Target, a PadR family transcriptional regulator from Actinoplanes: MDTTQLLKGVLDLACLAALRDEDGYGYDILRRLRTAGLTEVGDASVYGTLRRLFNAGLLTTYVVPSDEGPHRKYYALNPAGRAELQRSGKVWHGFASTMDDLLRERETA

Starting binder, a 118-residue nanobody (VHH): QVQLVQSGGGLVQAGGSLRLSCAASVRLFSIDVMGWYRQAPGKQRELVADISVDGITNYADSGKGRFTISRDNAKNTVYLQMNRLKPEDTAVYYCHALWEDDFTDEAWGQGTQVTVSS

The site comprised target residues Y27, L30, R31, R34, D43, A44, Y47, G48 and R51 in helices, R72, K73 and Y75 in strands, and Y25, T39 and E68 in loops. All three binding loops of the nanobody (CDR1, CDR2 and CDR3) reached it. Numbering runs sequentially along each chain, not by an antibody scheme, and residues belong to the binder unless assigned to the target.

All structures and binding changes came from computation, and none was measured. Each mutant was made from the best design so far, called the baseline, and compared with it.

After S52→T in CDR2, predicted binding was far worse than that of the baseline. S52 had rested against target Y27, whereas the mutant could not be placed reliably on the target. Threonine keeps the hydroxyl but adds a methyl branch near the backbone, so there may have been little room beside the ring. Serine stayed.

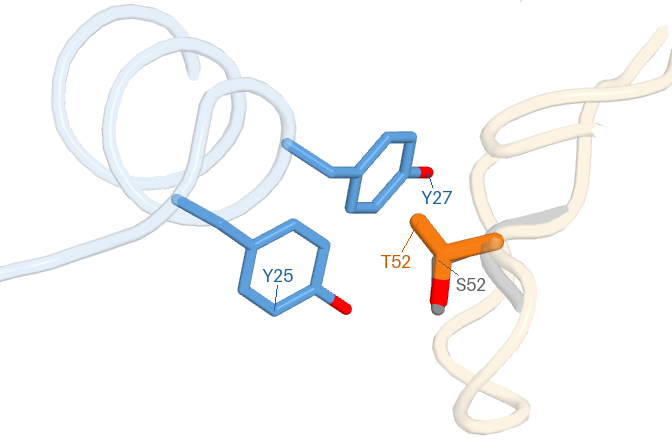
S52→T overlaid on the baseline pose near target Y25 and Y27, with the old side chain gray, the new one orange and target residues blue. The close-ups each come from a single predicted structure, whose polar contacts are dashed; the text follows the consensus of the predictions, so the two can differ.

In the mutant combining D32→W, I56→V and F103→Y, one in each CDR, the modelled hold on the target was much weaker. D32 had hydrogen-bonded to target Y47. I56 had lain against target Y27 and R31, with a backbone hydrogen bond to the former, while F103 had only grazed target R51. No dependable complex emerged and the three effects could not be separated, so all were dropped.

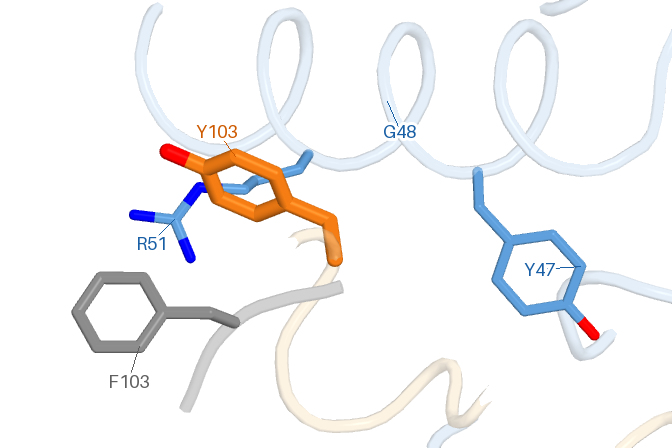
F103→Y overlaid on the baseline pose, with target Y47, G48 and R51.

Predicted binding after S52→V and N58→M in CDR2, with H96→K in CDR3: greatly reduced. The original residues had met target Y27, R34 and, marginally, D43, respectively, and the new contacts were uncertain. Valine branches as threonine does, so crowding at position 52 was plausible, though not isolated. The baseline stood.

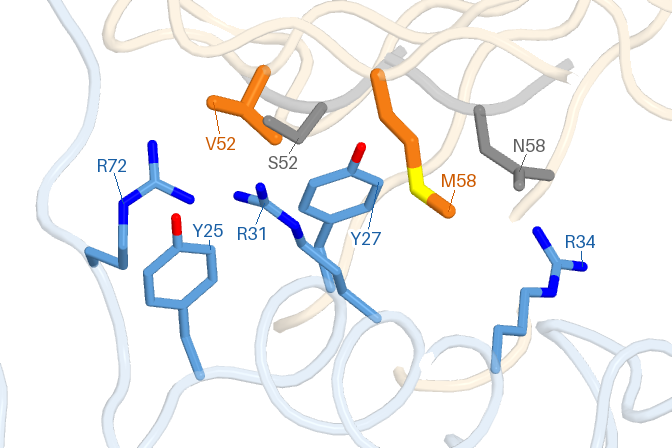
N58→M and S52→V, with target Y25, Y27, R31, R34 and R72.

Judged against the baseline, the E100→F mutant had a far looser predicted hold. E100 in CDR3 had leaned on target Y47 and Y75 and hydrogen-bonded to the latter. Phenylalanine can neither make that bond nor complement the nearby target R51 and K73, which may explain why no convincing binding mode was found. Glutamate was retained.

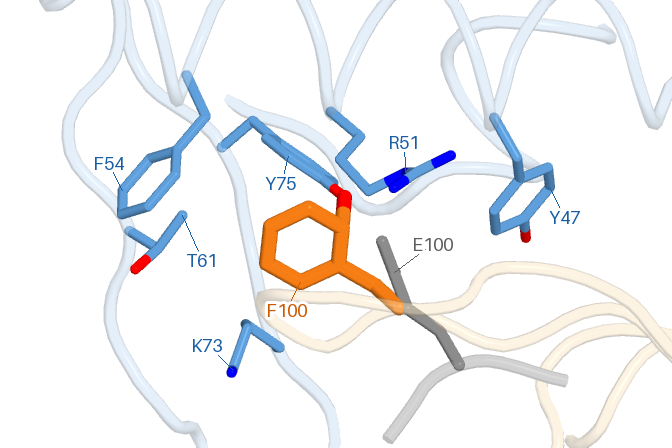
E100→F among target Y47, R51, K73 and Y75.

For T104→V in CDR3, the computed verdict was an improved binder. Both side chains sat against target Y47, but valine replaces a hydroxyl with a methyl of similar size, probably a better partner for the aromatic ring. Elsewhere, E100 gained a salt bridge to target K73, and D50 no longer lay close to the like-charged target D43. This mutant became the baseline.

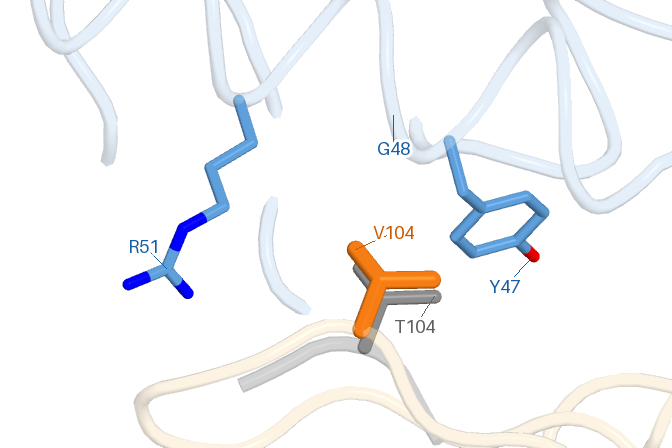
T104→V beside target Y47, G48 and R51.

After V33→I in CDR1, with I56→D and N58→Y in CDR2, predicted binding was better than that of the baseline. I33 kept valine's contacts with target Y27 and Y47 and also reached target D43. D56 remained against target Y27 while adding a salt bridge to target R31, and Y58 offered target R34 a broad ring in place of a small amide. F29 now met target E68 and V53 met target R72, while S30 left target P70. Fuller packing and charge pairing may both have helped, but no single substitution could be credited. All three joined V104 in the baseline.

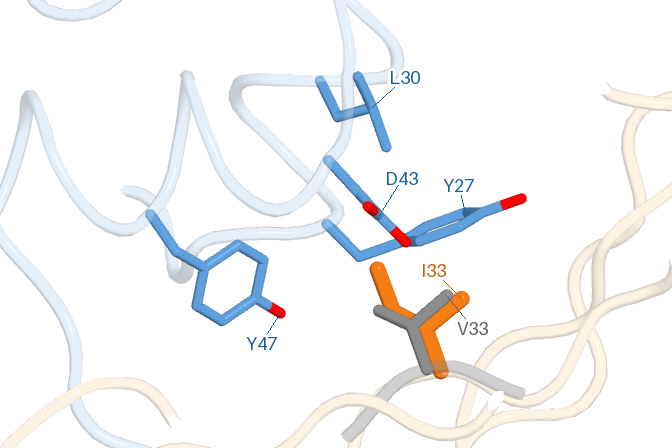
V33→I among target Y27, L30, D43 and Y47.

In the I31→L mutant, the modelled hold on the target was essentially unchanged. Neither side chain made a consistent target contact from this CDR1 position, so exchanging two similar hydrophobic residues presumably mattered little. I31 was kept.

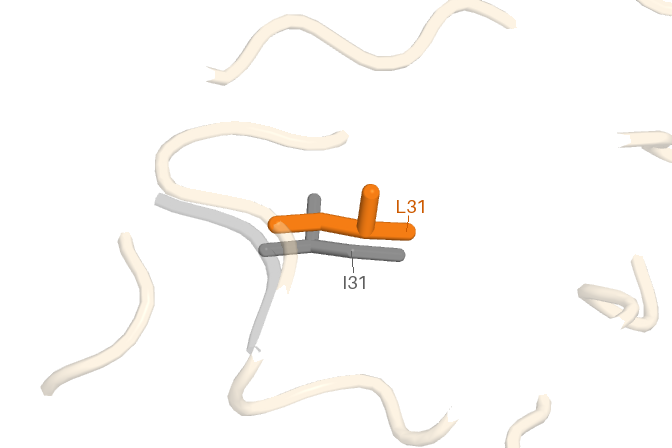
I31→L, with no target residue near enough to be drawn.

Predicted binding after D50→K in CDR2: sharply reduced. D50 had touched and hydrogen-bonded to target Y27 and formed a salt bridge with target R34, although in this baseline it again lay near the acidic target D43. The lysine mutant had no reliable placement. A longer, positive side chain facing arginine probably cost more than removing the repulsion between acids could repay, and D50 stayed.

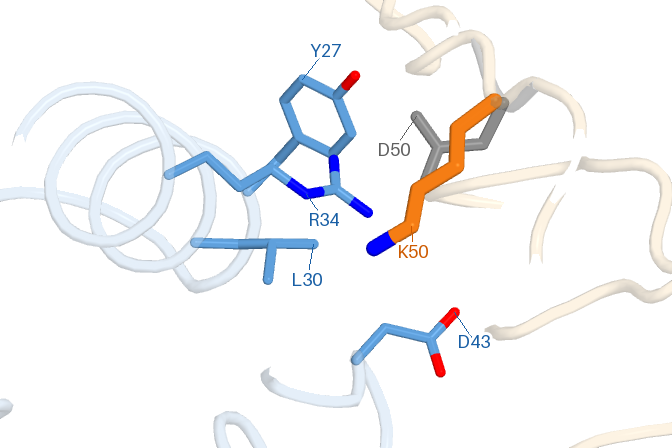
D50→K overlaid on the baseline pose, with target Y27, L30, R34 and D43.

Against the baseline, the Y58→E mutant's computed hold was far looser. Y58 had lain along target R34, and although glutamate might in principle pair with arginine, no trustworthy complex formed. Neutral asparagine had served here earlier, so the trouble may have been another negative charge in a loop already carrying D50, D54 and D56. Tyrosine remained.

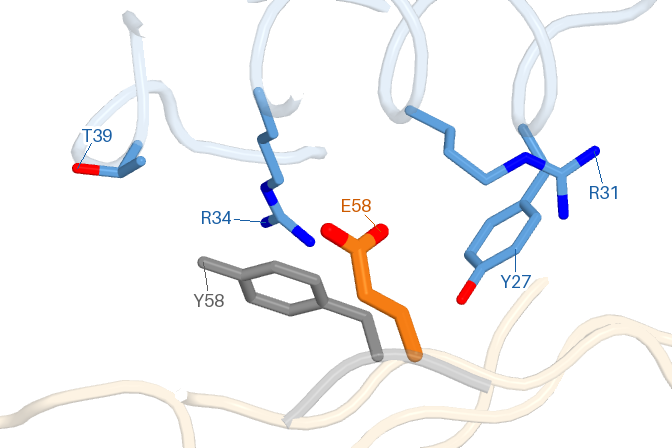
Y58→E near target Y27, R31, R34 and T39.

For L98→Y in CDR3, the predicted verdict was a severely impaired binder. Leucine had fitted against target D43, A44 and Y47 on a helix surface. The mutant's position was unresolved, but a larger, rigid ring plausibly did not fit that spot. The substitution was discarded.

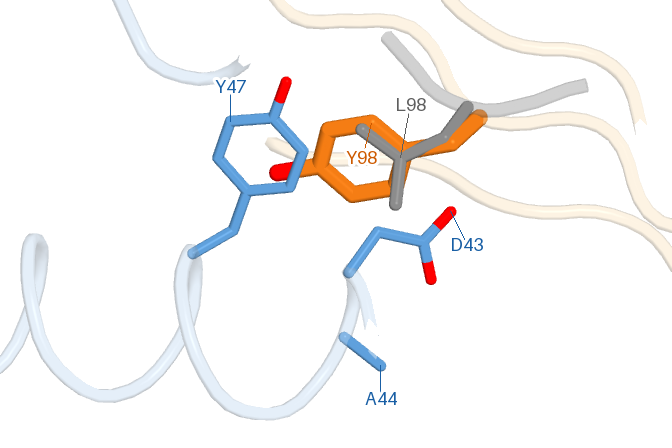
L98→Y facing target D43, A44 and Y47.

After F29→S in CDR1, predicted binding was on par with that of the baseline. Phenylalanine had rested on target E68, whereas serine only brushed target E68 and P70. That loop contact apparently contributed little, and F29 was left in place.

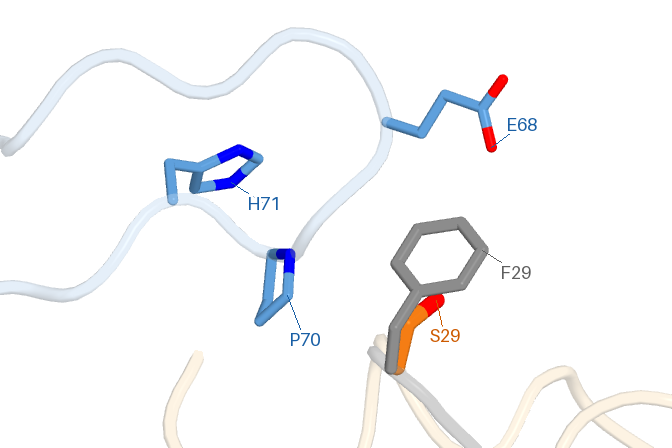
F29→S beside target E68, P70 and H71.

In the D56→I mutant, which restored the starting residue, the expected hold on the target was about the same. Isoleucine kept the contact with target Y27 and exchanged the salt bridge to target R31 for packing against it. Arginine has both a charged tip and a hydrocarbon stem, so either partner may suit it. This suggested that D56 was not the main source of the earlier three-substitution gain, though it stayed in the baseline.

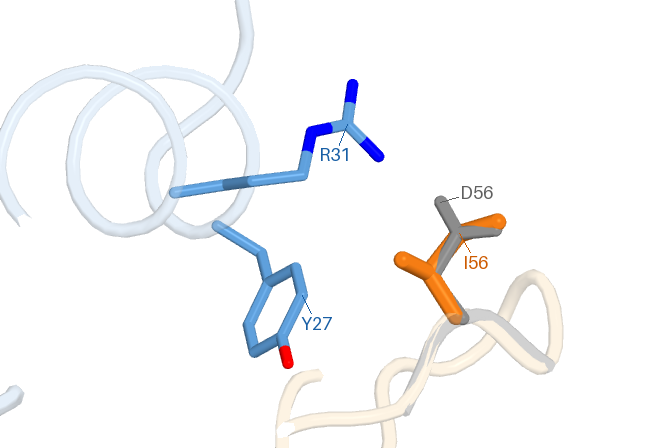
D56→I next to target Y27 and R31.

Computed binding after D50→E, Y58→P and L98→F: greatly reduced. These altered both CDR2 partners of target R34 and the CDR3 leucine against target D43, A44 and Y47, leaving no credible arrangement. A longer acid, a backbone constrained by proline or another ring at position 98 could each have been responsible. None was kept.

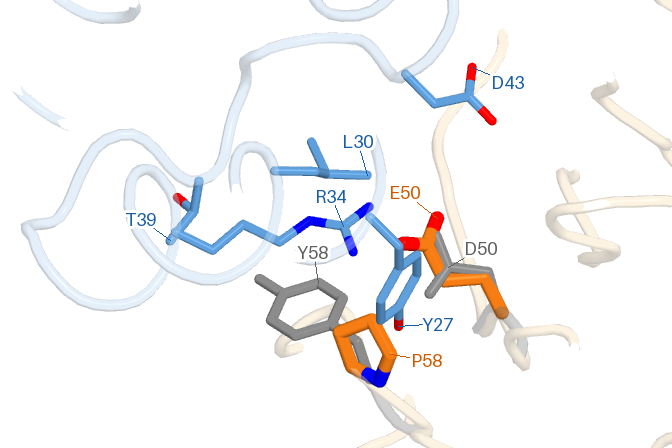
D50→E and Y58→P overlaid on the baseline pose, with target Y27, L30, R34, T39 and D43.

Relative to the baseline, the mutant with F29→W and I33→M in CDR1 and V53→S in CDR2 had a looser predicted hold. Position 29 moved from target E68 to target G69 and P70. M33 retained target Y27 and D43 and reached target L30, but lost target Y47. S53 hydrogen-bonded to target R72 where valine had packed. Losing the span between the two target tyrosines was one possible cause, untested alone. The baseline was unchanged.

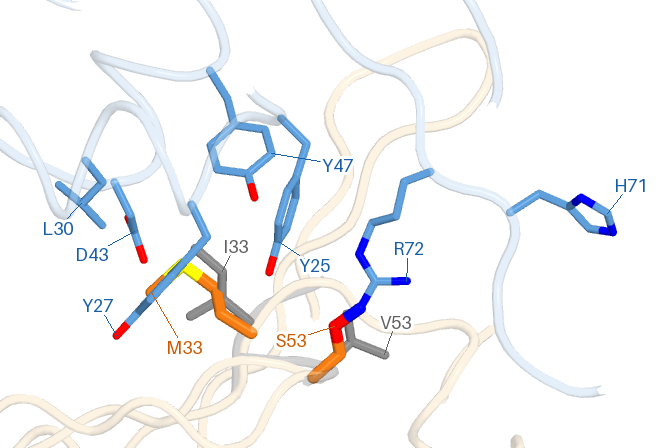
I33→M and V53→S, with target Y27, L30, D43, Y47 and R72.

For D54→T in CDR2, the modelled verdict was an equivalent binder. Threonine preserved the hydrogen bond to target Y25 and lay against target R72 without the former salt bridge. Y58 gained a backbone hydrogen bond to target Y27, while E100 lost its packing with target Y47. The charge at position 54 seemed dispensable, but with no gain, D54 stayed.

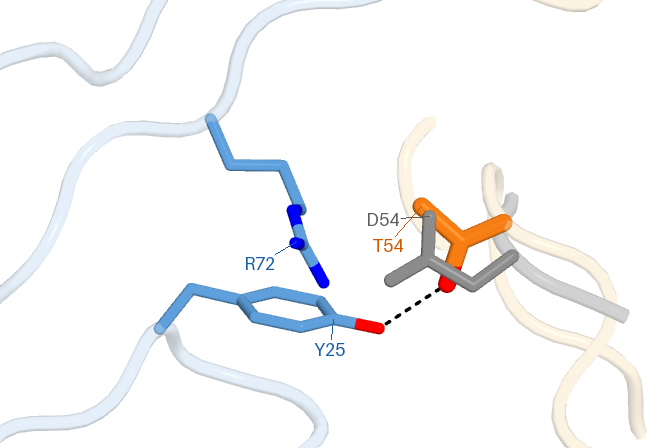
D54→T beside target Y25 and R72.

After F29→S, S52→T and Y58→M, predicted binding was far worse than that of the baseline. The old residues had contacted target E68, Y27 and R34, respectively, and no new contacts could be assigned with confidence. Alone, F29→S had been neutral and S52→T very damaging, albeit in the starting design. Threonine was therefore a likely cause, with methionine's share unknown. The mutant was set aside.

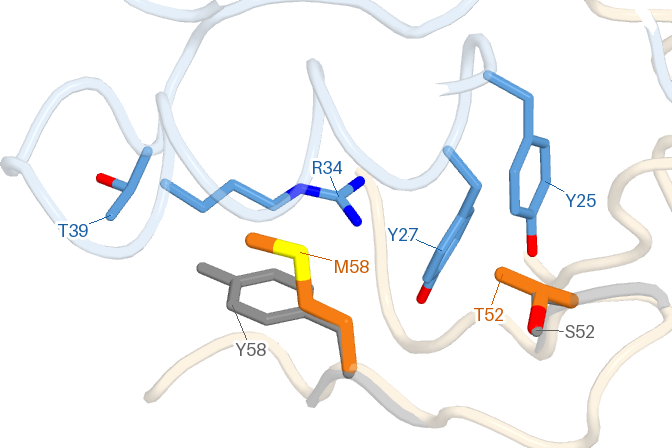
Y58→M and S52→T overlaid on the baseline pose, with target Y25, Y27, R34 and T39.

In the mutant carrying S52→P, Y58→R and L98→F, the computed hold was much weaker. The replaced residues had covered target Y27, R34 and the patch around target A44, and the mutant found no well-defined fit. Proline might have distorted CDR2, arginine might have repelled target R34, and phenylalanine might have crowded the helix. All three were rejected together.

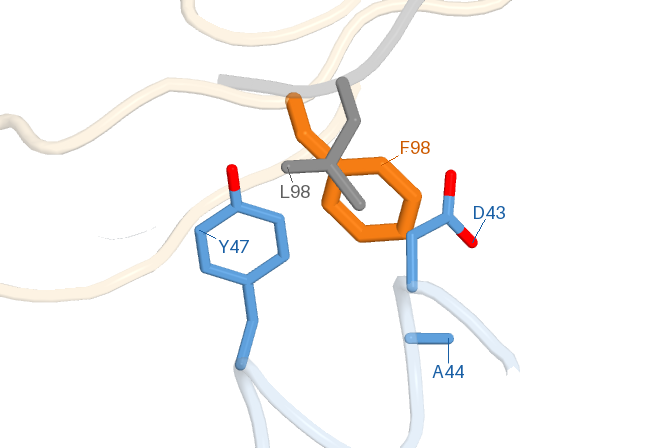
L98→F facing target D43, A44 and Y47.

Predicted binding after S52→M and Y58→E in CDR2, with D102→E in CDR3: strongly reduced. M52 reached target Y25 as well as Y27, and E58 traded packing with target R34 for a backbone hydrogen bond to target Y27. Position 102 kept its backbone hydrogen bond to target R51. Around them, D56 replaced D54 as the hydrogen-bond partner of target Y25, V53 shifted from target R72 to P70, and F29 left target E68. Since Y58→E alone had been very harmful, the other two could not be judged. The baseline held.

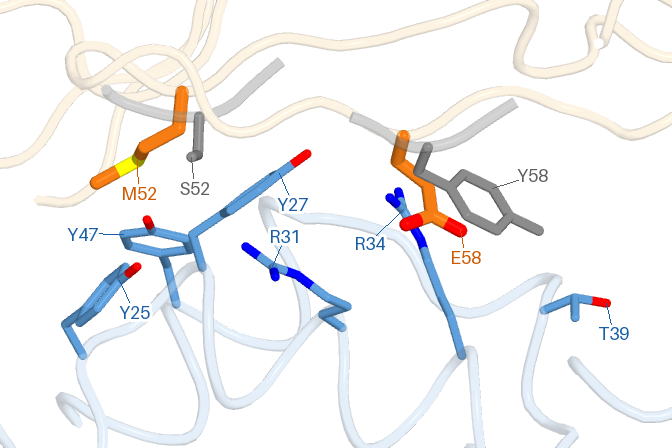
Y58→E and S52→M, with target Y25, Y27, R31 and R34.

Judged against the baseline, the mutant with D50→S, S52→P and V104→T had a far looser modelled hold. It removed the acid paired with target R34, put proline where serine had met target Y27, and undid the favorable substitution against target Y47. Its binding geometry was uncertain and the loss could not be apportioned. It was not carried forward.

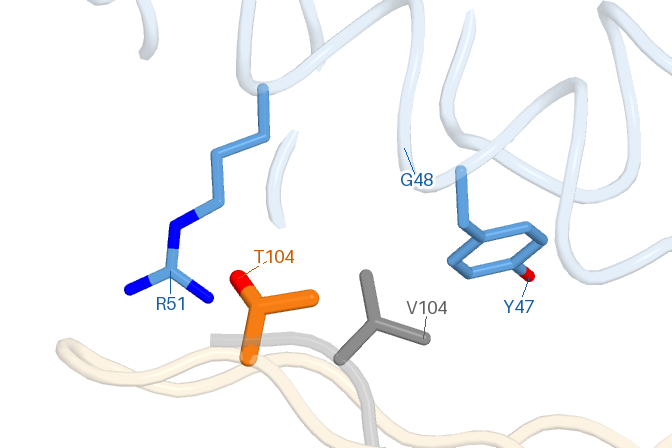
V104→T beside target Y47, G48 and R51.

The best design overall carried V33→I, I56→D, N58→Y and T104→V: QVQLVQSGGGLVQAGGSLRLSCAASVRLFSIDIMGWYRQAPGKQRELVADISVDGDTYYADSGKGRFTISRDNAKNTVYLQMNRLKPEDTAVYYCHALWEDDFVDEAWGQGTQVTVSS

It was predicted to bind far better than the starting nanobody, with moderate confidence in the modelled interface.

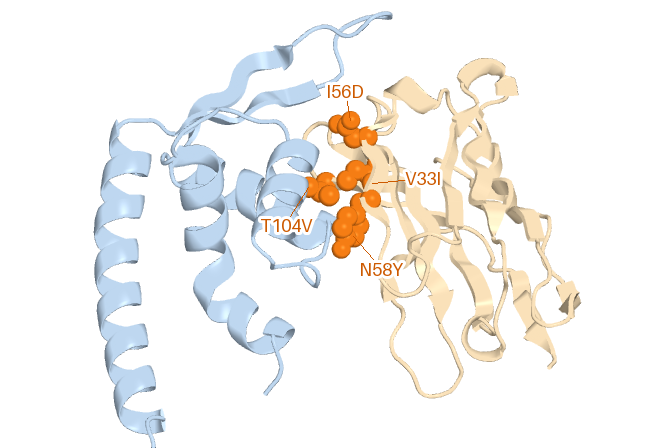
The whole final complex, with the target pale blue, the binder pale orange and side chains that differ from the start as orange spheres.

Taken together, the predictions favored a binder that fitted closely around target Y27 and Y47. In the best design, isoleucine at 33 spanned both rings, while D32, leucine at 98 and valine at 104 covered target Y47. Only the valine's benefit was shown in isolation, as I33 and Y58 arrived together with D56. Beside target Y27, the predictions favored a small serine at 52 and a hydrogen-bonding aspartate at 50, which shared target R34 with the neutral tyrosine at 58. Glutamate suited position 100, where it ended up hydrogen-bonded to target Y75 and paired with target R51.

Positions 29, 31, 54 and 56 each tolerated the single substitution tried, so not every salt bridge was needed. The predictions argued against branching at 52, an aromatic ring at 98 or 100, lysine at 50, and glutamate at 58, even with a target arginine alongside.